# Designing a minibinder against ribosomal protein bL9

The binder covers a patch of bacterial large ribosomal subunit protein bL9 built from β-strands and bordered by loops and helices. The patch offers exposed backbone for hydrogen bonding, aromatic and aliphatic side chains for packing, and a charged rim.

Target sequence: MKVILLRDIETLGQAGEIVQVAAGYARNFLIPNRQAMLASDTNVAQFETQRRQHEATAEREQRGAQQQAAELEKASLTAQVRVGEGDRLFGSVTTQNIVDLLKEQGHDIDRRSIHLEEPIRELGVYNIEVQLHSSVKATVKLWVVKE

Starting binder, 90 residues: SSGMLSPRELAEHLQELYPRYKAAGAREVVRLIMELYPVAMKAAEIVEAGEEPSEELTEEMLRLMRKIALAMQRFIRRERAAGRPGILAR

Computed backbone of the complex, before any changes:
């Protein structure tokens, strides 16, 4: 009996696979427990339609993130800071400061998307990585300069 | 990951910026890029030889970086205030 797996089953296969199983196993366990559904032409067609819709949505999200990345990489951010000895900042440039600078240039970015291991404490030009999507990063330039 | 540009990386970034700001008509930014580029290249050669740039060279580089950053900021703000989309054409 052919069934479509609704979840990963180690002995049978991955969710979405069509597998051959014993008819009693399918009828008395897999189907009643929603582990699988009958692989009828109708069920296969419905499954393929939902899969295609999911893939189309994911592709649109990725393309949108790529466009946003291209726009972000045109930005040149400037942070004016007060310094003490040796170009060391009295404070620091934080993720929130970068979010505010981006917003000033019309980019609303979640601060959790910004990769900054430690606050910036020196003058210079920095690459700032922004994660826009699981597969899309942007690199924005930040100029940290004396006030 | 995020990180500070070396003098060589700064010089490379200036080469990337030049055609963009020149095409956009940002004359002050372009002039300052042309002024900073040789300073950044000199600093890059020193660092790549395993030495540190002098305090004088470092201060000159930082001073020009400040001038560029402020000029870029003023230009971008003027472009936004004028309502021009795509602010920096390629």
């Amino acid at each position: 009996m052919k069934v479509i797996l609704l979840r990963d089953i180690e002995t049978l296969g991955q969710a979405g696979e069509i597998v051959q199983v014993a008819a009693g196993y399918a009828r008395n366990f897999l189907i009643p427990n929603r582990q699988a559904m009958l692989a009828s032409d109708t069920n296969v067609a419905q499954f393929e339609t939902q899969r295609r819709q999911h893939e189309a949505t994911a592709e649109r999200e990725q393309r949108g993130a790529q466009q946003q990345a291209a726009e972000l990489e045109k930005a040149s951010l400037t942070a004016q800071v007060r310094v003490g000895e040796g170009d060391r900042l009295f404070g620091s440039v934080t993720t929130q400061n970068i979010v505010d600078l981006l917003k000033e240039q019309g980019h609303d970015i979640d601060r959790r998307s910004i990769h900054l291991e430690e606050p910036i404490r020196e003058l210079g030009v920095y690459n700032i990585e922004v994660q826009l999507h699981s597969s899309v990063k942007a690199t924005v330039k930040l100029w940290v300069v004396k006030e | 990951s995020s990180g500070m540009l070396s003098p060589r990386e700064l010089a490379e970034h200036l080469q990337e910026l030049y055609p963009r700001y020149k095409a956009a008509g940002a004359r002050e930014v372009v002039r300052l890029i042309m002024e900073l580029y040789p300073v950044a290249m000199k600093a890059a050669e020193i660092v790549e030889a395993g030495e540190e740039p002098s305090e004088e060279l470092t201060e000159e580089m930082l001073r020009l970086m400040r001038k560029i950053a402020l000029a870029m900021q003023r230009f971008i703000r003027r472009e936004r205030a004028a309502g021009r989309p795509g602010i920096l054409a390629r």

The structures and binding effects described here may be plausible, but all are computed, not measured.

The binder's N-terminal loop runs along target Val125 to Asn127, while its first and third helices meet around target Trp143. Each step mutates the working design, the best so far, and is judged against it.

## Step 1: Gly3Asn, Met4Leu, Ile68Leu, Ile76Gln

These four mutations score above the starting binder and enter the working design. In the binder's loop, Asn3 keeps the backbone hydrogen bond to target Asn127, and Leu4 adds target Gly124 to the existing Tyr126 contact. In helix 3, Leu68 still rests on target Trp143. Ile76 only grazed the target, whereas Gln76 hydrogen-bonds to the backbone of target Ser76. The added contacts may outweigh those lost by binder Ser1 and Ser2, though no single mutation can be credited.

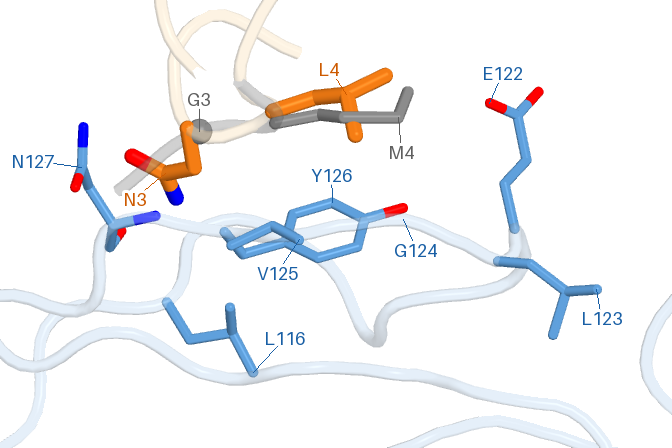
Met4Leu and Gly3Asn beside target Gly124, Tyr126 and Asn127, with old side chains gray, new ones orange and target residues blue. Dashes in these pictures mark polar contacts in a single prediction; the discussion ignores those that don't recur across predictions.

## Step 2: Leu14Phe, Glu59Asp, Ala69Leu

The variant scores far below the working design, and no reliable binding arrangement emerges. Binder Ala69 sits in helix 3 against target Thr78, Trp143 and Val145, where leucine may be too large. Phe14 also adds bulk near target Trp143, and Asp59 retains the negative charge that lay near target Asp87.

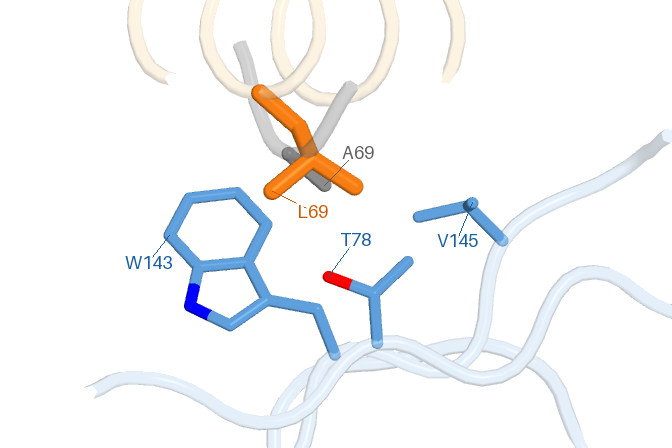
Ala69Leu among target Thr78, Trp143 and Val145.

## Step 3: Asn3Asp, Leu4Phe, Leu10Ile

In silico, this trio underperforms by a wide margin, leaving the binder's placement uncertain. It alters both the loop along target Gly124 to Asn127 and helix 1's contact with target Trp143, so either site could be responsible.

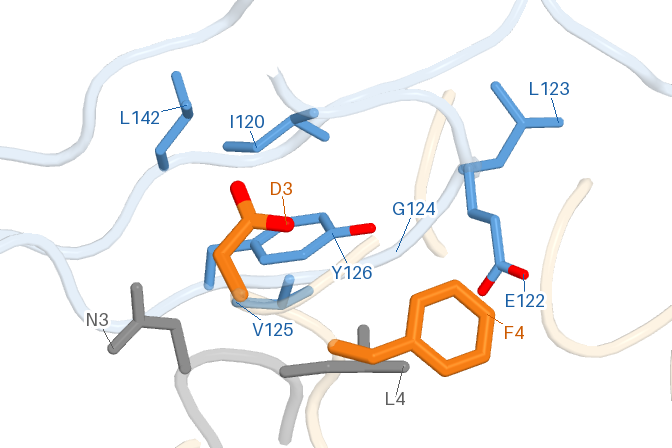
Leu4Phe and Asn3Asp, overlaid on the earlier pose near target Gly124, Val125 and Tyr126.

## Step 4: Asn3Ser, Ala69Phe, Leu88Val

The result scores far below the working design and cannot be docked with confidence. Ser3 changes the loop beside target Asn127, and Val88 shortens a tail residue that lay against target Lys74. As in step 2, a large side chain replaces binder Ala69, suggesting little spare room there.

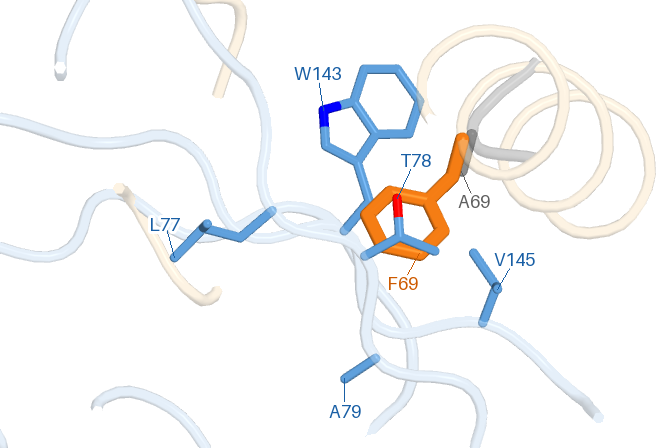
Ala69Phe, overlaid on the earlier pose beside target Thr78, Trp143 and Val145.

## Step 5: Leu4Met, Met72Gln, Ala89Thr

This combination underperforms in silico. Binder Met4 gives up target Gly124, and Gln72 trades packing against target Ser76 and Trp143 for a hydrogen bond to Ser76. Thr89, like alanine, just brushes target Lys74. Further along helix 3, Arg77 loses its salt bridge to target Glu104 and Arg80 its hydrogen bond to the target Gln105 backbone. One new bond apparently cannot repay these losses.

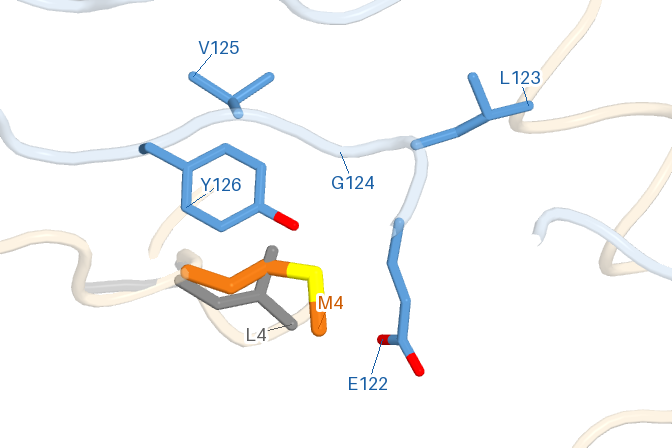
Leu4Met beside target Gly124 and Tyr126.

## Step 6: Leu5Ile, Arg20Gln, Leu68Lys, Ile87Thr

Together these score far below the working design, with no dependable model of the complex. Binder Arg20 and Ile87 were marginal contacts, making the other two mutations likelier causes. Ile5 reshapes a residue nestled among target Val125, Tyr126, Asn127 and Lys141, and Lys68 brings a charge to the nonpolar contact with target Trp143.

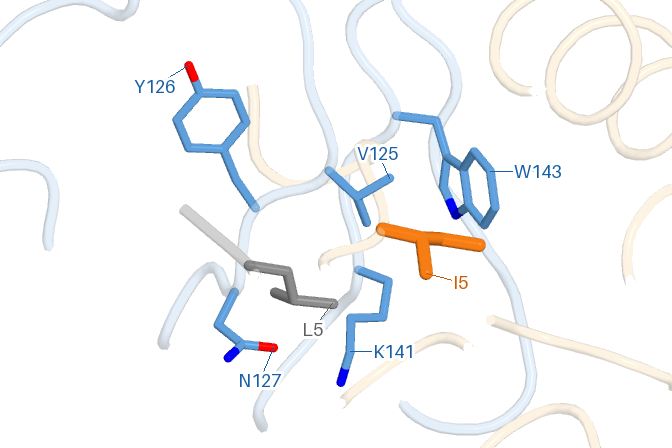
Leu5Ile, overlaid on the earlier pose among target Val125, Tyr126, Asn127 and Lys141.

## Step 7: Leu4Ile, Leu14Met, Arg20Gln

The design heavily underperforms in silico. Binder Ile4 keeps leucine's partners, Gln20 drops a faint contact, Met14 now leans on target Trp143, and Arg90 reaches target Lys74. However, binder Leu10 leaves Trp143, Ala69 loses its backbone hydrogen bond to target Thr78, and the Arg77 salt bridge breaks. Methionine may be displacing its neighbor and unsettling the helices.

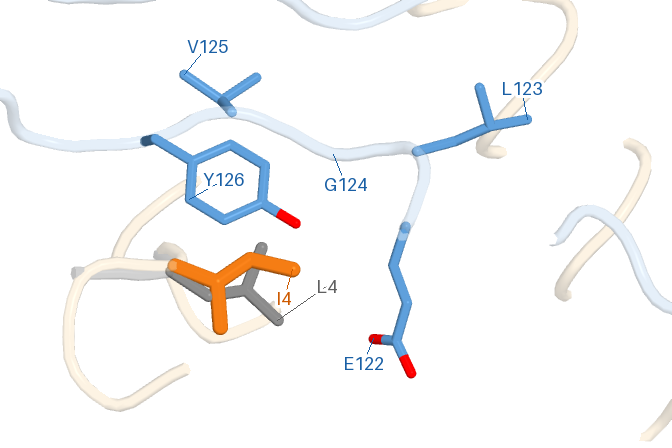
Leu4Ile beside target Gly124 and Tyr126.

## Step 8: Leu36Ile, Leu68Tyr, Met72Asp

This set scores well below the working design. Binder Ile36 loses a slight touch on target Trp143, while Tyr68 stays against the ring. Asp72 abandons it to hydrogen-bond with target Ser76, echoing step 5. Binder Asn3 gains a bond to target Asn127, but Ala69, Arg77 and Arg80 each lose a polar link, suggesting that helix 3 sits less well.

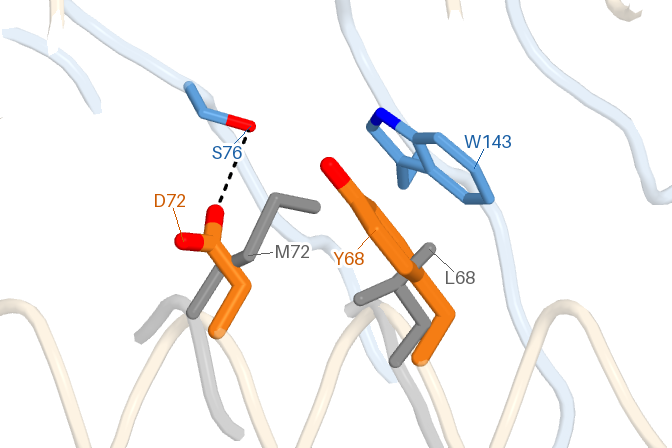
Met72Asp and Leu68Tyr near target Ser76 and Trp143.

## Step 9: Leu4Ile, Leu10Phe, Leu70Phe, Arg80Gly

The variant scores far lower, and its position on the target is unresolved. Besides the loop change, larger rings replace binder leucines that met target Trp143 and Gln80. Gly80 removes the side chain that bonded to the backbone of target Glu104 and Gln105, and glycine also tends to destabilize helices.

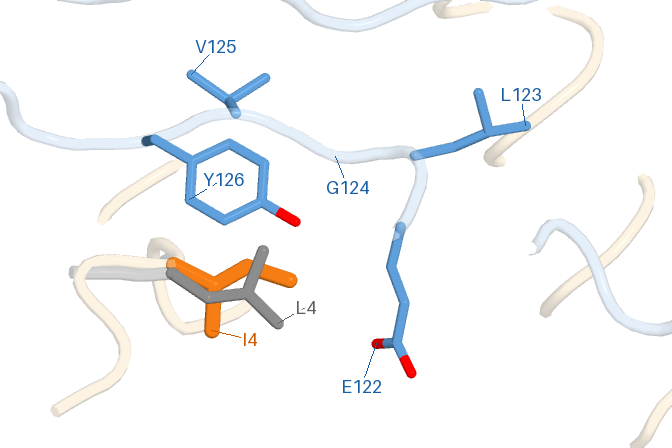
Leu4Ile near target Gly124, Val125 and Tyr126.

## Step 10: Glu59Gln, Leu62Pro, Arg66Val, Gln76Leu

These helix 3 mutations underperform in silico. Gln59 removes a like charge near target Asp87, but Pro62, a poor helix former, loses target Leu123. Val66 only skims target Val145 and Lys146, losing arginine's hydrogen bond to the Lys146 backbone. Leu76 touches target Ser76 without bonding to it, and binder Arg80 loses its bond to target Gln105. New packing of binder Leu36 against target Trp143 does not appear to compensate.

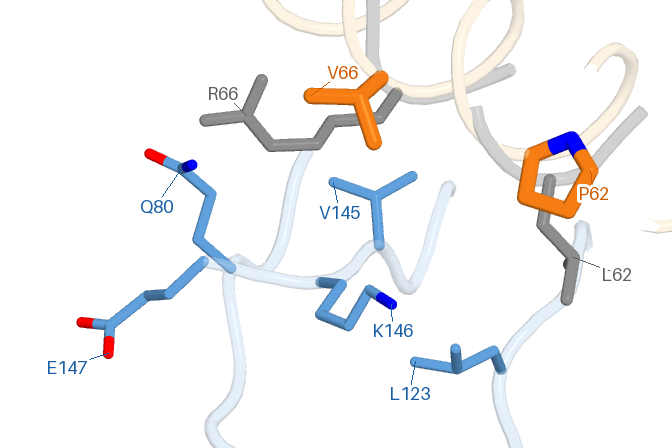
Arg66Val and Leu62Pro near target Leu123, Val145 and Lys146.

## Step 11: Asn3Lys, Leu5Phe, Gln76Glu

Here the design scores far below the working design and yields no trustworthy complex. Lys3 adds charge beside target Asn127, and Phe5 may crowd leucine's niche near target Val125 and Lys141. Glu76 lacks the amide that could donate a hydrogen bond to the target Ser76 backbone.

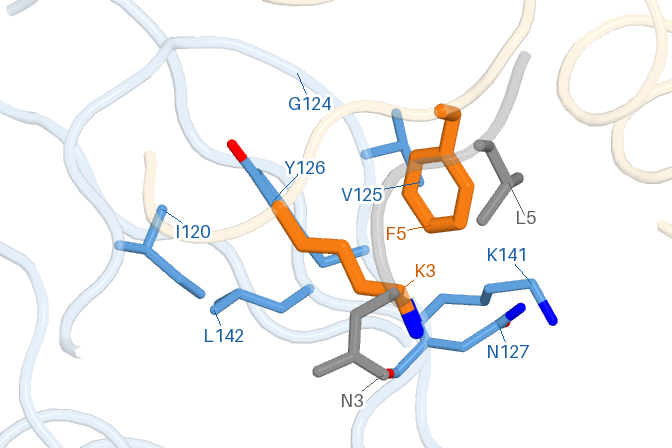
Leu5Phe and Asn3Lys, overlaid on the earlier pose near target Val125, Asn127 and Lys141.

## Step 12: Asn3Gly, Leu14Trp, Arg80Lys, Leu88Gly

This group underperforms severely in silico, with no convincing placement. Glycine at binder position 3 already paired with target Asn127 at the start, so suspicion falls elsewhere. Trp14 adds bulk near target Trp143, Lys80 offers fewer hydrogen-bond donors to target Glu104 and Gln105, and Gly88 removes the side chain that met target Lys74.

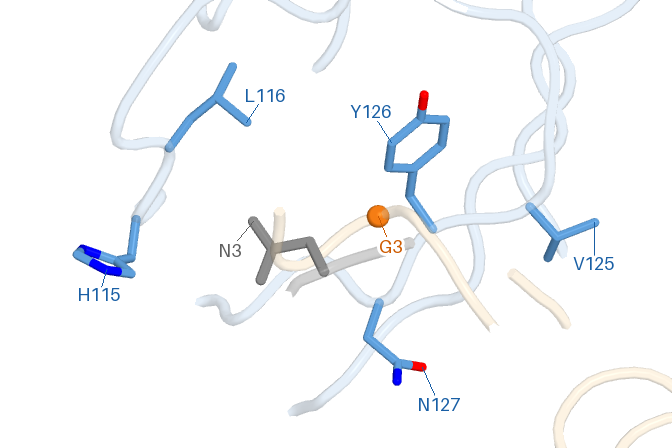
Asn3Gly, overlaid on the earlier pose beside target Tyr126 and Asn127.

## Step 13: Leu4Glu, Leu10Gly, Leu70Tyr, Leu88Gln

Replacing these four leucines gives a design that scores far below the working one. The binder adopts a different pose, and the four positions lose their respective hold on target Gly124 and Tyr126, Trp143, Gln80 and Lys74. Removing so much nonpolar packing plausibly undermines the original arrangement.

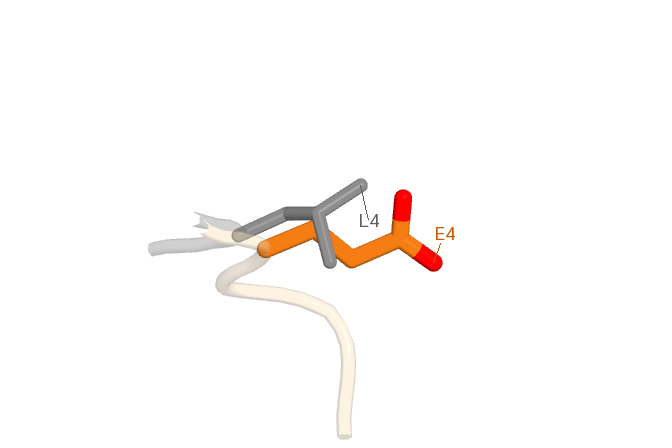
Leu4Glu, with the old binder overlaid on the new pose and no target residue near enough to draw.

## Step 14: Tyr37Phe, Ala89Arg, Arg90His

This variant outperforms the working design in silico and replaces it. Binder position 37, in helix 2, makes no lasting target contact as either residue. In the tail, Arg89 grazes target Lys74 as alanine did, and His90 newly brushes it. These contacts do not explain the gain; an effect on the binder's own fold is possible.

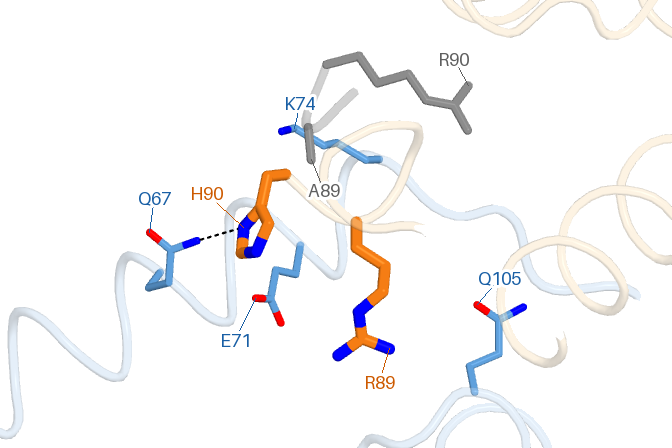
Arg90His and Ala89Arg near target Glu71 and Lys74, with the old binder overlaid on the new pose.

## Step 15: Leu4Tyr, Leu5Ile, Arg66Glu, Met72Tyr

The four score far below the new working design. Binder Tyr4 loses target Gly124, Ile5 loses target Lys141, and Tyr72 leaves target Trp143 for Ser76. Glu66 keeps target Val145 but cannot donate arginine's hydrogen bond to Lys146. Binder Asn3 gains contact with target Tyr126, and Gln76 switches its bond from target Ser76 to Gln105, but the net effect seems to be thinner packing.

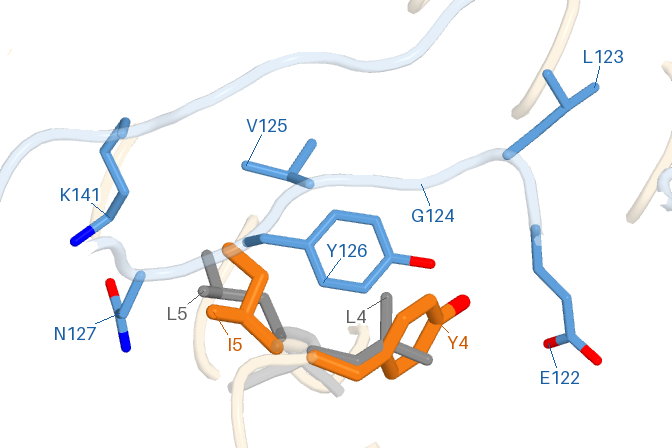
Leu5Ile and Leu4Tyr beside target Gly124, Tyr126 and Lys141.

## Step 16: Asn3Thr, Leu68Tyr, Leu88Asp, His90Lys

In silico, the variant underperforms greatly. Binder Thr3 keeps the backbone pairing with target Asn127 but loses asparagine's side-chain bond, and Asp88 and Lys90 shed faint contacts around target Lys74. Tyr68 still meets target Trp143, yet binder Gln73 leaves target Thr78 and the Arg77 salt bridge breaks. That bridge also broke with Tyr68 in step 8, hinting that the larger ring disturbs helix 3.

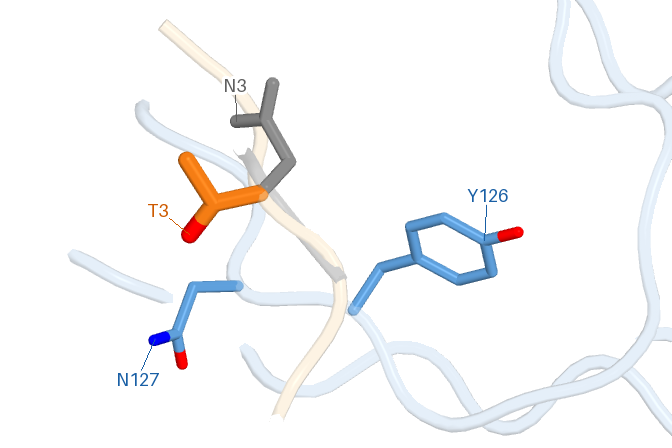
Asn3Thr beside target Tyr126 and Asn127.

## Step 17: Asn3Leu, Leu5Ile, His13Tyr, His90Arg

This design scores far lower. The pose shifts, and all four positions lose touch with the target, ending the loop's backbone pairing with target Val125 and Asn127 and helix 1's contact with target Lys141. Binder Leu10, Leu62 and Gln76 lose interactions too, suggesting that the loop helps position the helices.

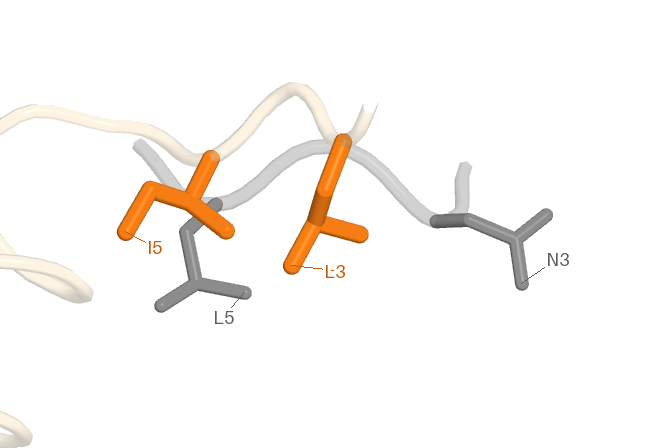
Leu5Ile and Asn3Leu, with the old binder overlaid on the new pose and no target residue near enough to draw.

## Step 18: Leu4Phe, Arg66Lys, Arg80Asn

These mutations score below the working design. Binder Phe4 keeps target Tyr126 but loses Gly124. Lys66 preserves the hydrogen bond to target Lys146, with less packing, while Asn80 seems too short to reach target Gln105. Binder Leu62, Gln73 and Gln76 also lose interactions, so the cost is probably shared.

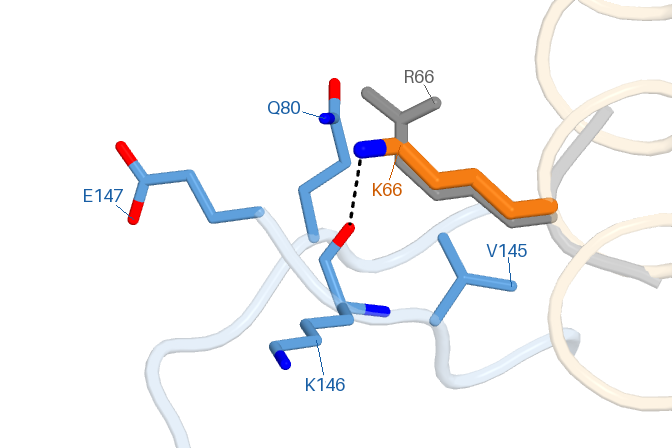
Arg66Lys beside target Val145 and Lys146.

## What this target wants from a binder

The best design comes from step 14, carries the mutations of step 1, scores above the start and has a confidently predicted interface.

Final binder: SSNLLSPRELAEHLQELYPRYKAAGAREVVRLIMELFPVAMKAAEIVEAGEEPSEELTEEMLRLMRKLALAMQRFQRRERAAGRPGILRH

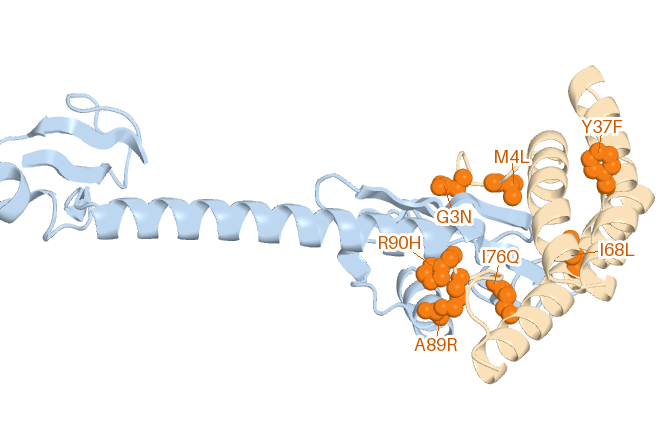
The final complex, with the target pale blue, the binder pale orange and side chains that differ from the start as orange spheres.

Because mutations always came in groups, preferences at single positions are inferences. The predictions favor a binder loop whose backbone pairs with target Val125 and Asn127, with Asn3 adding a hydrogen bond and Leu4 and Leu5 packing around target Tyr126.

Around target Trp143, they favor flexible, nonpolar side chains at binder Leu10, Met65, Leu68 and Met72, with a small Ala69. Binder His13, Leu62, Leu70 and Gln73 extend the contact to target Lys141, Leu123, Gln80 and Thr78, respectively.

At the rim, long polar side chains are favored: binder Arg66, Gln76 and Arg80 bond to the backbone of target Lys146, Ser76 and Gln105, and Arg77 pairs with target Glu104.

The predictions argue against bulk at binder position 69, isoleucine or phenylalanine at 5, tyrosine or lysine at 68, polar replacements at 72, and shortening the arginines at 66 and 80.